The target is an ArnR1-like winged helix-turn-helix domain-containing protein from Bacteroidota, possibly a single domain of it. The site combines a loop and short helix near the N-terminus with the strands and connecting loop of the wing. The binder is a 122-residue nanobody, numbered sequentially rather than by an antibody scheme. All structures and outcomes here are computed and have not been tested experimentally.

Target sequence: MDNKYTTLHTLAEISQEAPNPVQYLCTPREMILHSTFDWDLIHKHLTDLEAEGLVKVIKADTFLYTITQSGLDKISASQQKPAKELLLSFKDEVISK

Starting nanobody: EVQLQASGGGFVQPGGSLRLSCAASGSTSSISSMGWFRQAPGKEREFVSAITLGGYGESYYADSVKGRFTISRDNSKNTVYLQMNSLRAEDTATYYCAPMGVSFYDDNYAYWGQGTQVTVSS

Computed backbone of the complex, before any changes:
């Protein structure tokens, strides 16, 4: 199973600690430290996500990754499931707090 | 709501130097990083350099400019600079500054401004 949206979620969580997440420049080291996937898979996921417009990949003196607004919206849309699933997601959030 | 103005371009001979400035005004408190980009006529806009505005100010460069260009910031003036040394003809382009994360494919210049022309010619 291709878990590229797990990688997108990881990038979103790292980026959301910045004042403007879509301007946060995430490095390969940060992705590796926050992911259970090997680097080759992380990089493949991020490249595929760029093709979907959810991530930008910039080749500088290292790779830099930014989440796009569409990427943030994708994460939010996956949480806006049918009413039954939305209620379960809300219930899980309340229980864990 | 952020206005960005690039300036400092000009004509210079190969091997020469220029310093570009990018002044930000408006709602600048949400800008987390700034980048320089360039576009020659008939070519795609390309990344040149970036700097983070928080933390220690980490800097990043395209391979084609690393070692020749230096990005810096002055947060008290909401200004980012690009020192360009050892300029070559292939550096000729319009240079733009923008927050990172702006779409590189968007020809709407609301974020890009008019840019500043750098021409390297003998």
């Amino acid at each position: 199973m291709d878990n590229k949206y797990t990688t997108l979620h990881t990038l979103a969580e790292i980026s959301q600690e910045a004042p403007n997440p879509v301007q946060y420049l995430c490095t390969p080291r940060e992705m590796i430290l926050h992911s259970t996937f090997d680097w080759d898979l992380i990089h493949k996921h991020l490249t595929d996500l760029e093709a979907e417009g959810l991530v930008k990949v910039i080749k500088a003196d290292t790779f830099l990754y930014t989440i796009t607004q569409s990427g943030l919206d994708k994460i939010s849309a996956s949480q806006q499931k049918p009413a039954k699933e939305l209620l379960l997601s809300f219930k899980d959030e309340v229980i864990s707090k | 709501e952020v206005q960005l103005q690039a300036s400092g371009g000009g004509f210079v001979q190969p091997g020469g130097s220029l310093r570009l400035s990018c002044a930000a005004s408006g709602s600048t408190s949400s800008i987390s990083s700034m980048g320089w980009f360039r576009q020659a006529p008939g070519k795609e806009r390309e990344f040149v350099s970036a700097i983070t505005l928080g933390g220690y100010g980490e800097s990043y460069y395209a391979d084609s400019v690393k070692g020749r260009f230096t990005i810096s910031r002055d947060n008290s003036k909401n200004t980012v600079y690009l020192q360009m040394n050892s300029l070559r003809a292939e550096d000729t382009a319009t240079y733009y500054c923008a927050p990172m994360g702006v779409s590189f494919y968007d020809d709407n210049y609301a974020y890009w401004g008019q840019g500043t022309q750098v021409t390297v010619s003998s």

At the start, binder Ser32 and Ser33 in CDR1 hydrogen-bond to target Gln23, while CDR3 rests on target Gln23, Leu25, Lys56 and Ile58. The framework covers the wing: binder Phe47 and Tyr60 pack against it, Tyr61 hydrogen-bonds to target Asp61, and binder Asp63 and Lys66 form salt bridges with target Lys59 and Asp61, respectively. Each trial mutates the working design, the best so far. Mutated residues are always the binder's, and their contact partners the target's.

Trial 1 makes I31T and S32T in CDR1. Ile31 grazes target Gln23, while Ser32 packs against it and hydrogen-bonds to it through the backbone. The variant ranks lower. It has no reliable binding pose, so contacts cannot show which mutation is responsible.

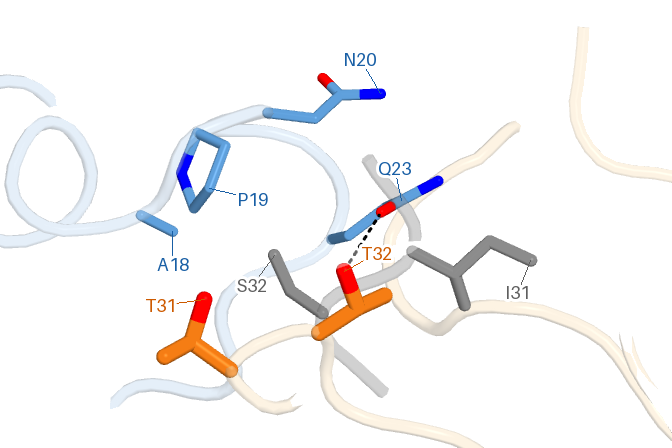
S32T and I31T near target Asn20 and Gln23, with old side chains in gray, new ones in orange and target residues in blue. Each close-up shows one of several predicted models, with close polar atoms joined by dashes; the text goes by what most predictions agree on, which may be fewer bonds.

Trial 2 combines P99F, G101R and F104R in CDR3. Pro99 lies against target Gln23, Gly101 brushes Val22, Lys56 and Thr66, and Phe104 rests on Lys56 and Ile58. The combination is computed to be unfavorable, and its placement is uncertain. Added arginines near target Lys56 may bring repulsion.

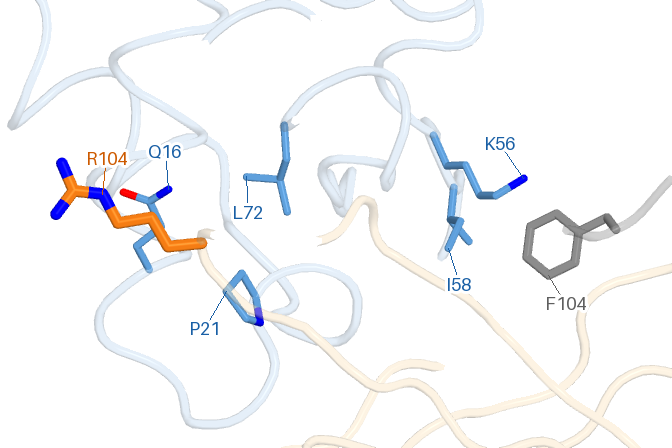
F104R, laid onto the earlier design's pose, with target Lys56 and Ile58.

Trial 3 introduces S32N, T52D and M100V. Ser32 hydrogen-bonds to target Gln23, Thr52 in CDR2 just reaches Leu25, and Met100 packs on that leucine. The modelled interface deteriorates, leaving no dependable pose. A carboxylate and a shorter side chain could both be poor partners for the nonpolar Leu25.

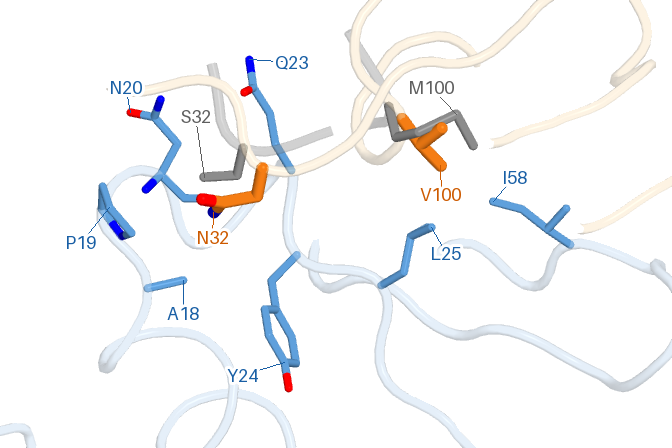
S32N and M100V with target Gln23, Tyr24 and Leu25.

Trial 4 tests S33W, P99T and F104L. Ser33 hydrogen-bonds to the backbone of target Gln23 and touches Leu25, Pro99 contacts Gln23, and Phe104 covers Lys56 and Ile58. This design ranks lower and cannot be docked with confidence. Tryptophan removes the serine hydroxyl and adds considerable bulk, which is one possible cause.

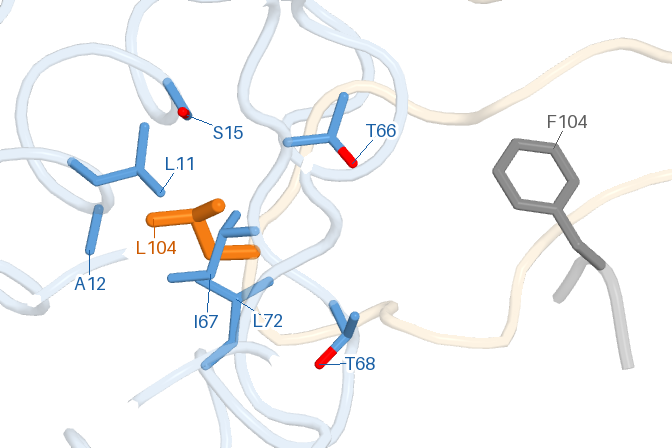
F104L, superposed on the earlier design's pose, with target Thr66, Ile67 and Thr68.

Trial 5 pairs S30R with M100Y. Ser30 in CDR1 lightly touches target Asn20 and Gln23, and Met100 sits against Leu25. The pair is computed to be unfavorable, with no well-defined complex. A rigid ring may fit against the leucine less easily than flexible methionine.

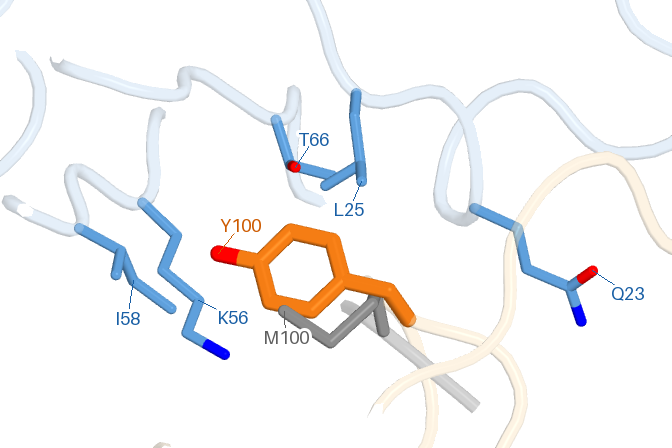
M100Y with target Gln23, Leu25 and Ile58.

In trial 6, P99L replaces the proline against target Gln23, and V102E replaces a CDR3 valine that skims Lys56. The modelled interface deteriorates and the pose is unresolved. Losing proline may loosen CDR3, a cost that any attraction between glutamate and lysine would not offset.

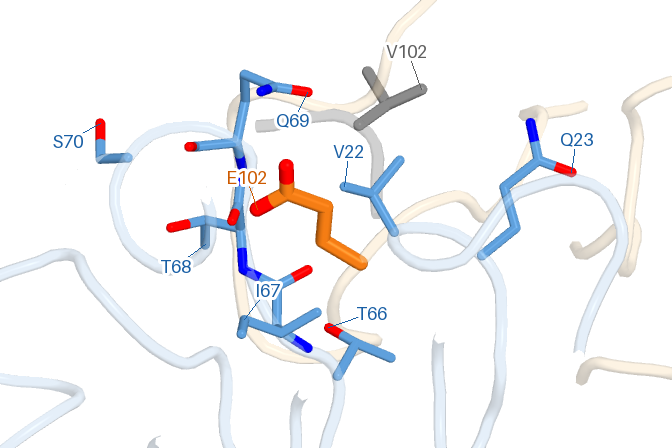
V102E, placed on the earlier design's pose, with target Thr66, Thr68 and Gln69.

Trial 7 applies I31R and A50N. Both original residues make marginal contact, Ile31 with target Gln23 and Ala50 in CDR2 with Leu25. The result ranks lower. With no trustworthy pose, the contacts offer no explanation.

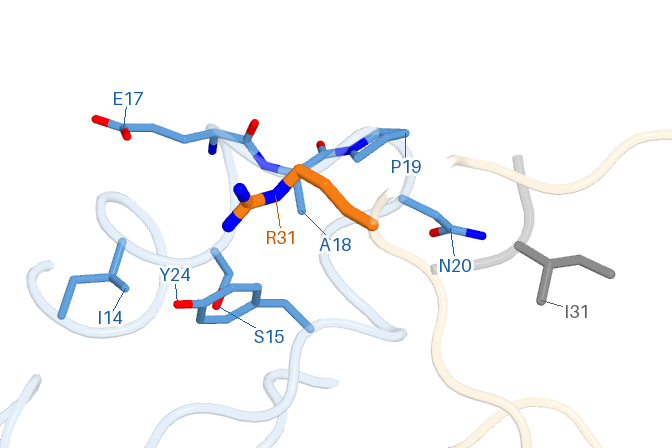
I31R, overlaid on the earlier design's pose, with target Ala18, Asn20 and Tyr24.

Trial 8 brings together S30G, A50T and S59Y. Ser30 grazes target Asn20 and Gln23, Ala50 grazes Leu25, and Ser59 in CDR2 grazes Asp61. The set is computed to be unfavorable and yields no settled pose. Since asparagine and threonine are both larger than alanine, position 50 may have little room, though neither is tested alone.

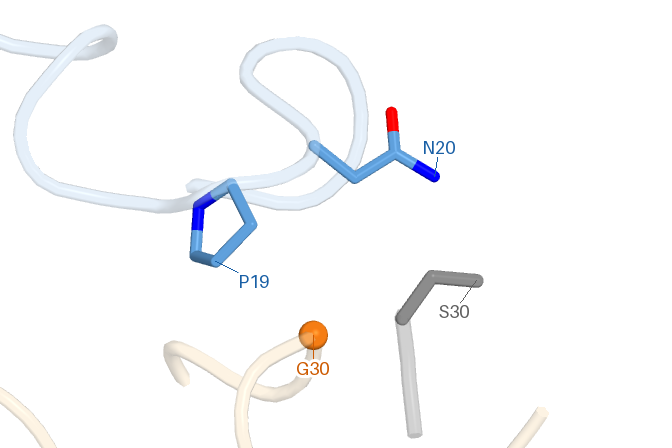
S30G with target Pro19 and Asn20.

Trial 9 makes I31Y, M100Y and F104I. Ile31 lies at the edge of target Gln23, Met100 on Leu25, and Phe104 on Lys56 and Ile58. The modelled interface deteriorates, and the binder's position is unclear. All three replacements can pack against nonpolar surfaces, so shape may matter more here than hydrophobicity alone.

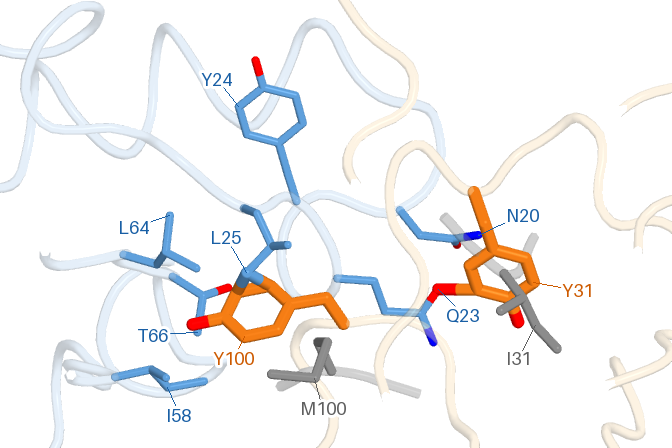
M100Y and I31Y with target Gln23, Leu25 and Ile58.

Trial 10 changes neighbors with M100S and G101N. Met100 contacts target Leu25, and Gly101 passes close to Val22, Lys56 and Thr66. The variant ranks lower, without a credible pose. Serine probably gives up nonpolar packing, while asparagine may crowd a turn suited to glycine.

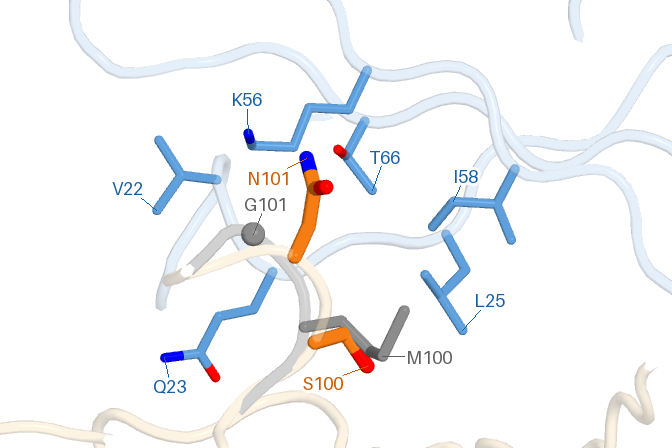
G101N and M100S, laid onto the earlier design's pose, with target Val22, Leu25 and Lys56.

Trial 11 introduces P99Q, V102M and S103Y. Pro99 rests on target Gln23, and Val102 and Ser103 in CDR3 make slight contact with Lys56. These mutations are computed to be unfavorable, and no firm pose emerges. Every replacement of Pro99 has accompanied a decline, consistent with a role in shaping the loop.

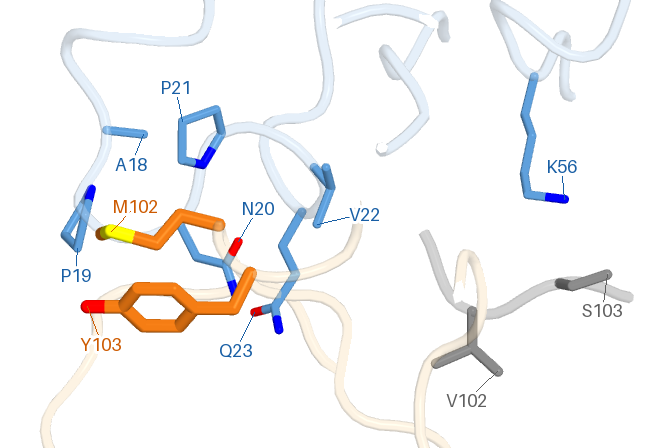
S103Y and V102M, superposed on the earlier design's pose, with target Val22, Gln23 and Lys56.

Trial 12 tests I31V, G101T and F104Y. Ile31 brushes target Gln23, Gly101 brushes Val22, Lys56 and Thr66, and Phe104 packs on Lys56 and Ile58. The modelled interface deteriorates, again without a reliable pose. The least conservative change, at Gly101, is a plausible but unproven cause.

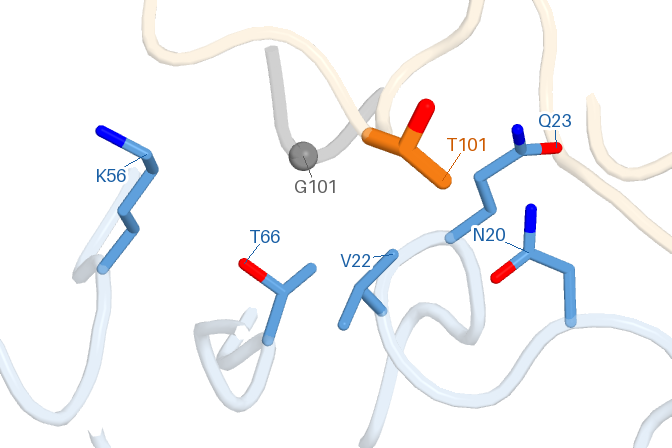
G101T, placed on the earlier design's pose, with target Val22, Lys56 and Thr66.

Trial 13 combines I31P and S32R, at the isoleucine that skims target Gln23 and the serine that hydrogen-bonds to it. The design ranks lower and its docking is uncertain. Proline may distort the CDR1 backbone next to that bond.

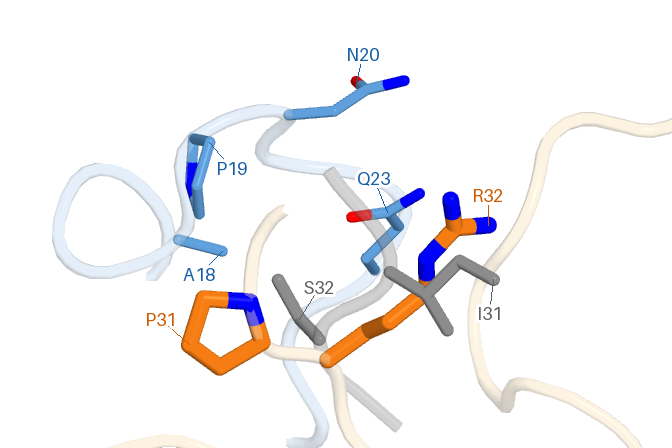
S32R and I31P with target Pro19, Asn20 and Gln23.

Trial 14 pairs S32Y with S103E. Ser32 packs on and hydrogen-bonds to target Gln23, and Ser103 only grazes Lys56. The modelled interface improves greatly. Tyr32 keeps the backbone hydrogen bond and spreads over target Glu17, Ala18, Gln23 and Tyr24. Glu103 has no lasting contact, and binder Phe104 loses its packing on Ile58. The broad aromatic contact is the likelier source of the gain, although the two mutations are not separated. Both enter the working design.

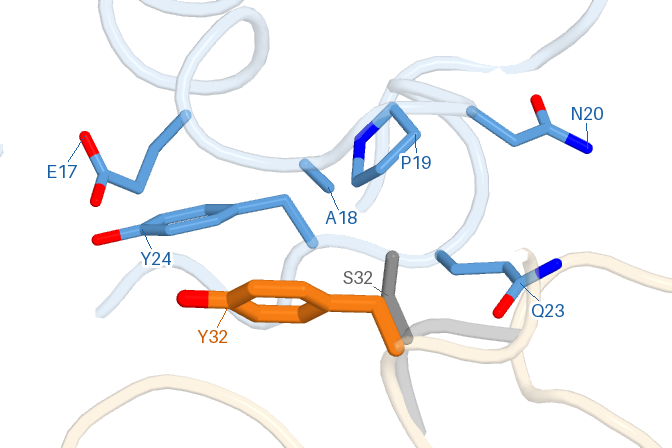
S32Y with target Glu17, Ala18, Gln23 and Tyr24.

Trial 15 applies Y32S, T52S and V102Q. In the working design, Tyr32 covers target Glu17, Ala18, Gln23 and Tyr24, Thr52 packs on Leu25, and Val102 has no steady partner. The variant ranks higher, and the pose shifts. The restored Ser32 keeps its packing and backbone bond with Gln23 and adds a hydrogen bond to the backbone of Asn20. Ser52 now only brushes Leu25, and Gln102 just reaches Thr68 and Gln69. The tyrosine is therefore dispensable in this setting, perhaps because the shifted pose lets a small hydroxyl reach the target backbone. All three mutations are kept.

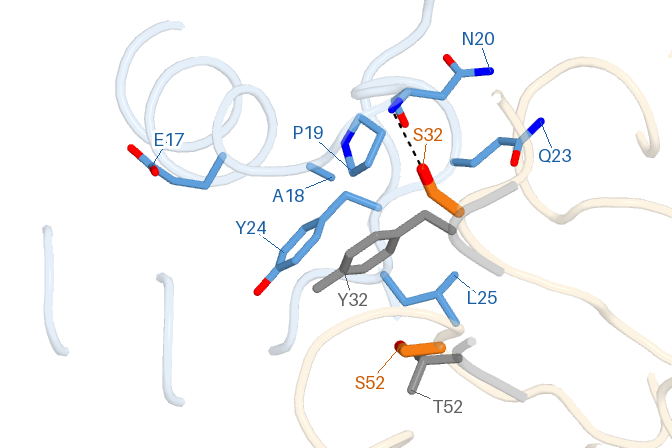
Y32S and T52S with target Asn20, Gln23, Tyr24 and Leu25.

Trial 16 makes S30D and S52N. Ser30 has slight contact with target Asn20 and Gln23, as Ser52 does with Leu25. The design ranks about level, so the working design stays. Asp30 hydrogen-bonds through its backbone to Asn20, and Asn52 packs on Tyr24 and Leu25 and hydrogen-bonds to the Leu25 backbone. The cost of taking polar groups out of water may cancel these gains.

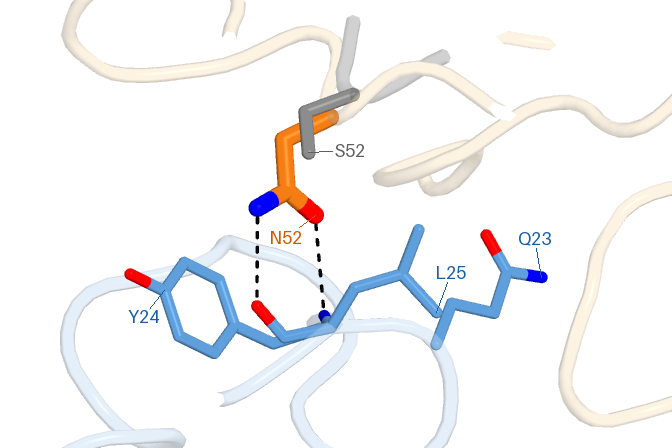
S52N with target Gln23, Tyr24 and Leu25.

Trial 17 tests S30D and S52N with A110D. The serines graze target Asn20, Gln23 and Leu25 as before, and Ala110 in CDR3 has no stable contact. The set is computed to be roughly neutral and is not adopted. Asn52 repeats its interactions, Asp30 makes only light contact, and Asp110 finds no partner, which probably explains why it adds nothing.

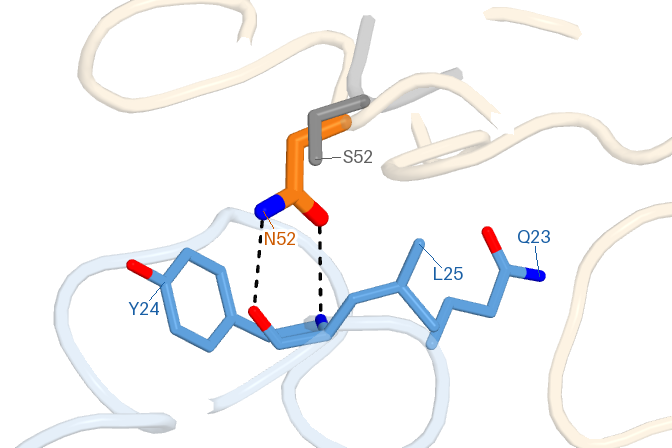
S52N beside target Tyr24 and Leu25.

Trial 18 tests S30D and S52N with G55P. The serines have the same light contacts, and Gly55 in CDR2 does not steadily touch the target. The modelled interface improves. Asn52 again packs on target Tyr24 and Leu25 and bonds to the Leu25 backbone, Asp30 skims Asn20 and Gln23, and Pro55 has no regular partner. Because the other two mutations were neutral without it, G55P makes the difference in this background, possibly by stiffening the loop that presents Asn52. All three are carried forward.

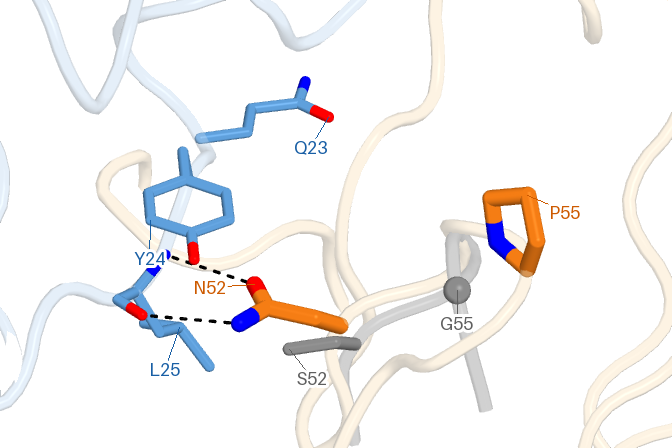
S52N and G55P with target Gln23, Tyr24 and Leu25.

Trial 19 introduces E103S and F104L. Glu103 has no steady contact, while Phe104 by now packs on target Ile58 again. The pair is computed to be favorable and is retained. Ser103 also lacks a partner and Leu104 only brushes Ile58, but binder Gln102 gains a hydrogen bond to the backbone of target Gln69. Smaller side chains may let CDR3 settle closer there. F104L was also part of the unfavorable trial 4, so its effect may depend on the accompanying mutations.

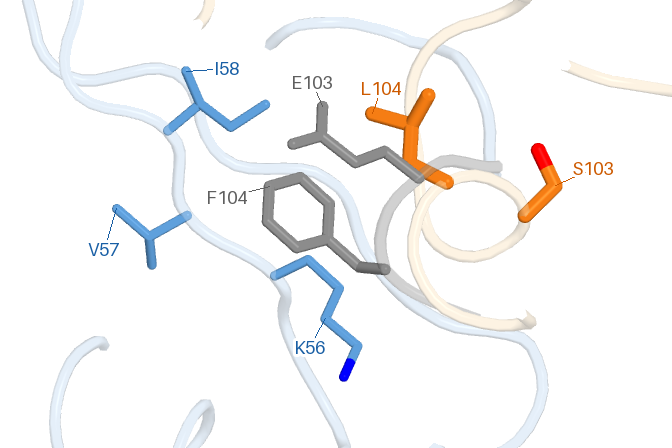
F104L and E103S with target Lys56, Val57 and Ile58.

The design from trial 19 is the best overall. It ranks far higher than the start and has a confidently predicted interface. Its net mutations are S30D, T52N, G55P, V102Q and F104L.

Final nanobody: EVQLQASGGGFVQPGGSLRLSCAASGSTSDISSMGWFRQAPGKEREFVSAINLGPYGESYYADSVKGRFTISRDNSKNTVYLQMNSLRAEDTATYYCAPMGQSLYDDNYAYWGQGTQVTVSS

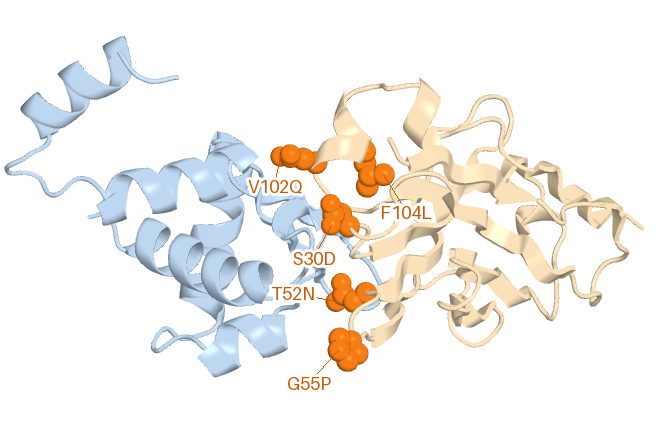
The final complex, with the target in pale blue, the binder in pale orange and side chains that differ from the start as orange spheres.

The predictions favor a binder that hydrogen-bonds to the target's exposed backbone and covers the adjacent nonpolar surface. Small or medium polar side chains suit the first task: binder Ser32 reaches target Asn20, Ser33 reaches Gln23, Asn52 reaches Leu25 and Gln102 reaches Gln69. For the second, binder Met100 and Tyr60 cover target Leu25, Phe37 and Phe47 cover Ile58, and Pro99 and Tyr105 rest on Gln23 and Lys56, respectively. Target Asp61 is held by the backbone of binder Tyr61 and the positive charge of Lys66. Proline at binder position 55 is favored alongside Asp30 and Asn52 despite making no steady contact, and position 104 need not be aromatic.

The predictions argue against replacing binder Ile31, Ser33, Ala50, Pro99, Met100 or Gly101, and against adding arginine to CDR1 or CDR3. These cautions are tentative, because each such mutation was tried only in combination and only on the starting design.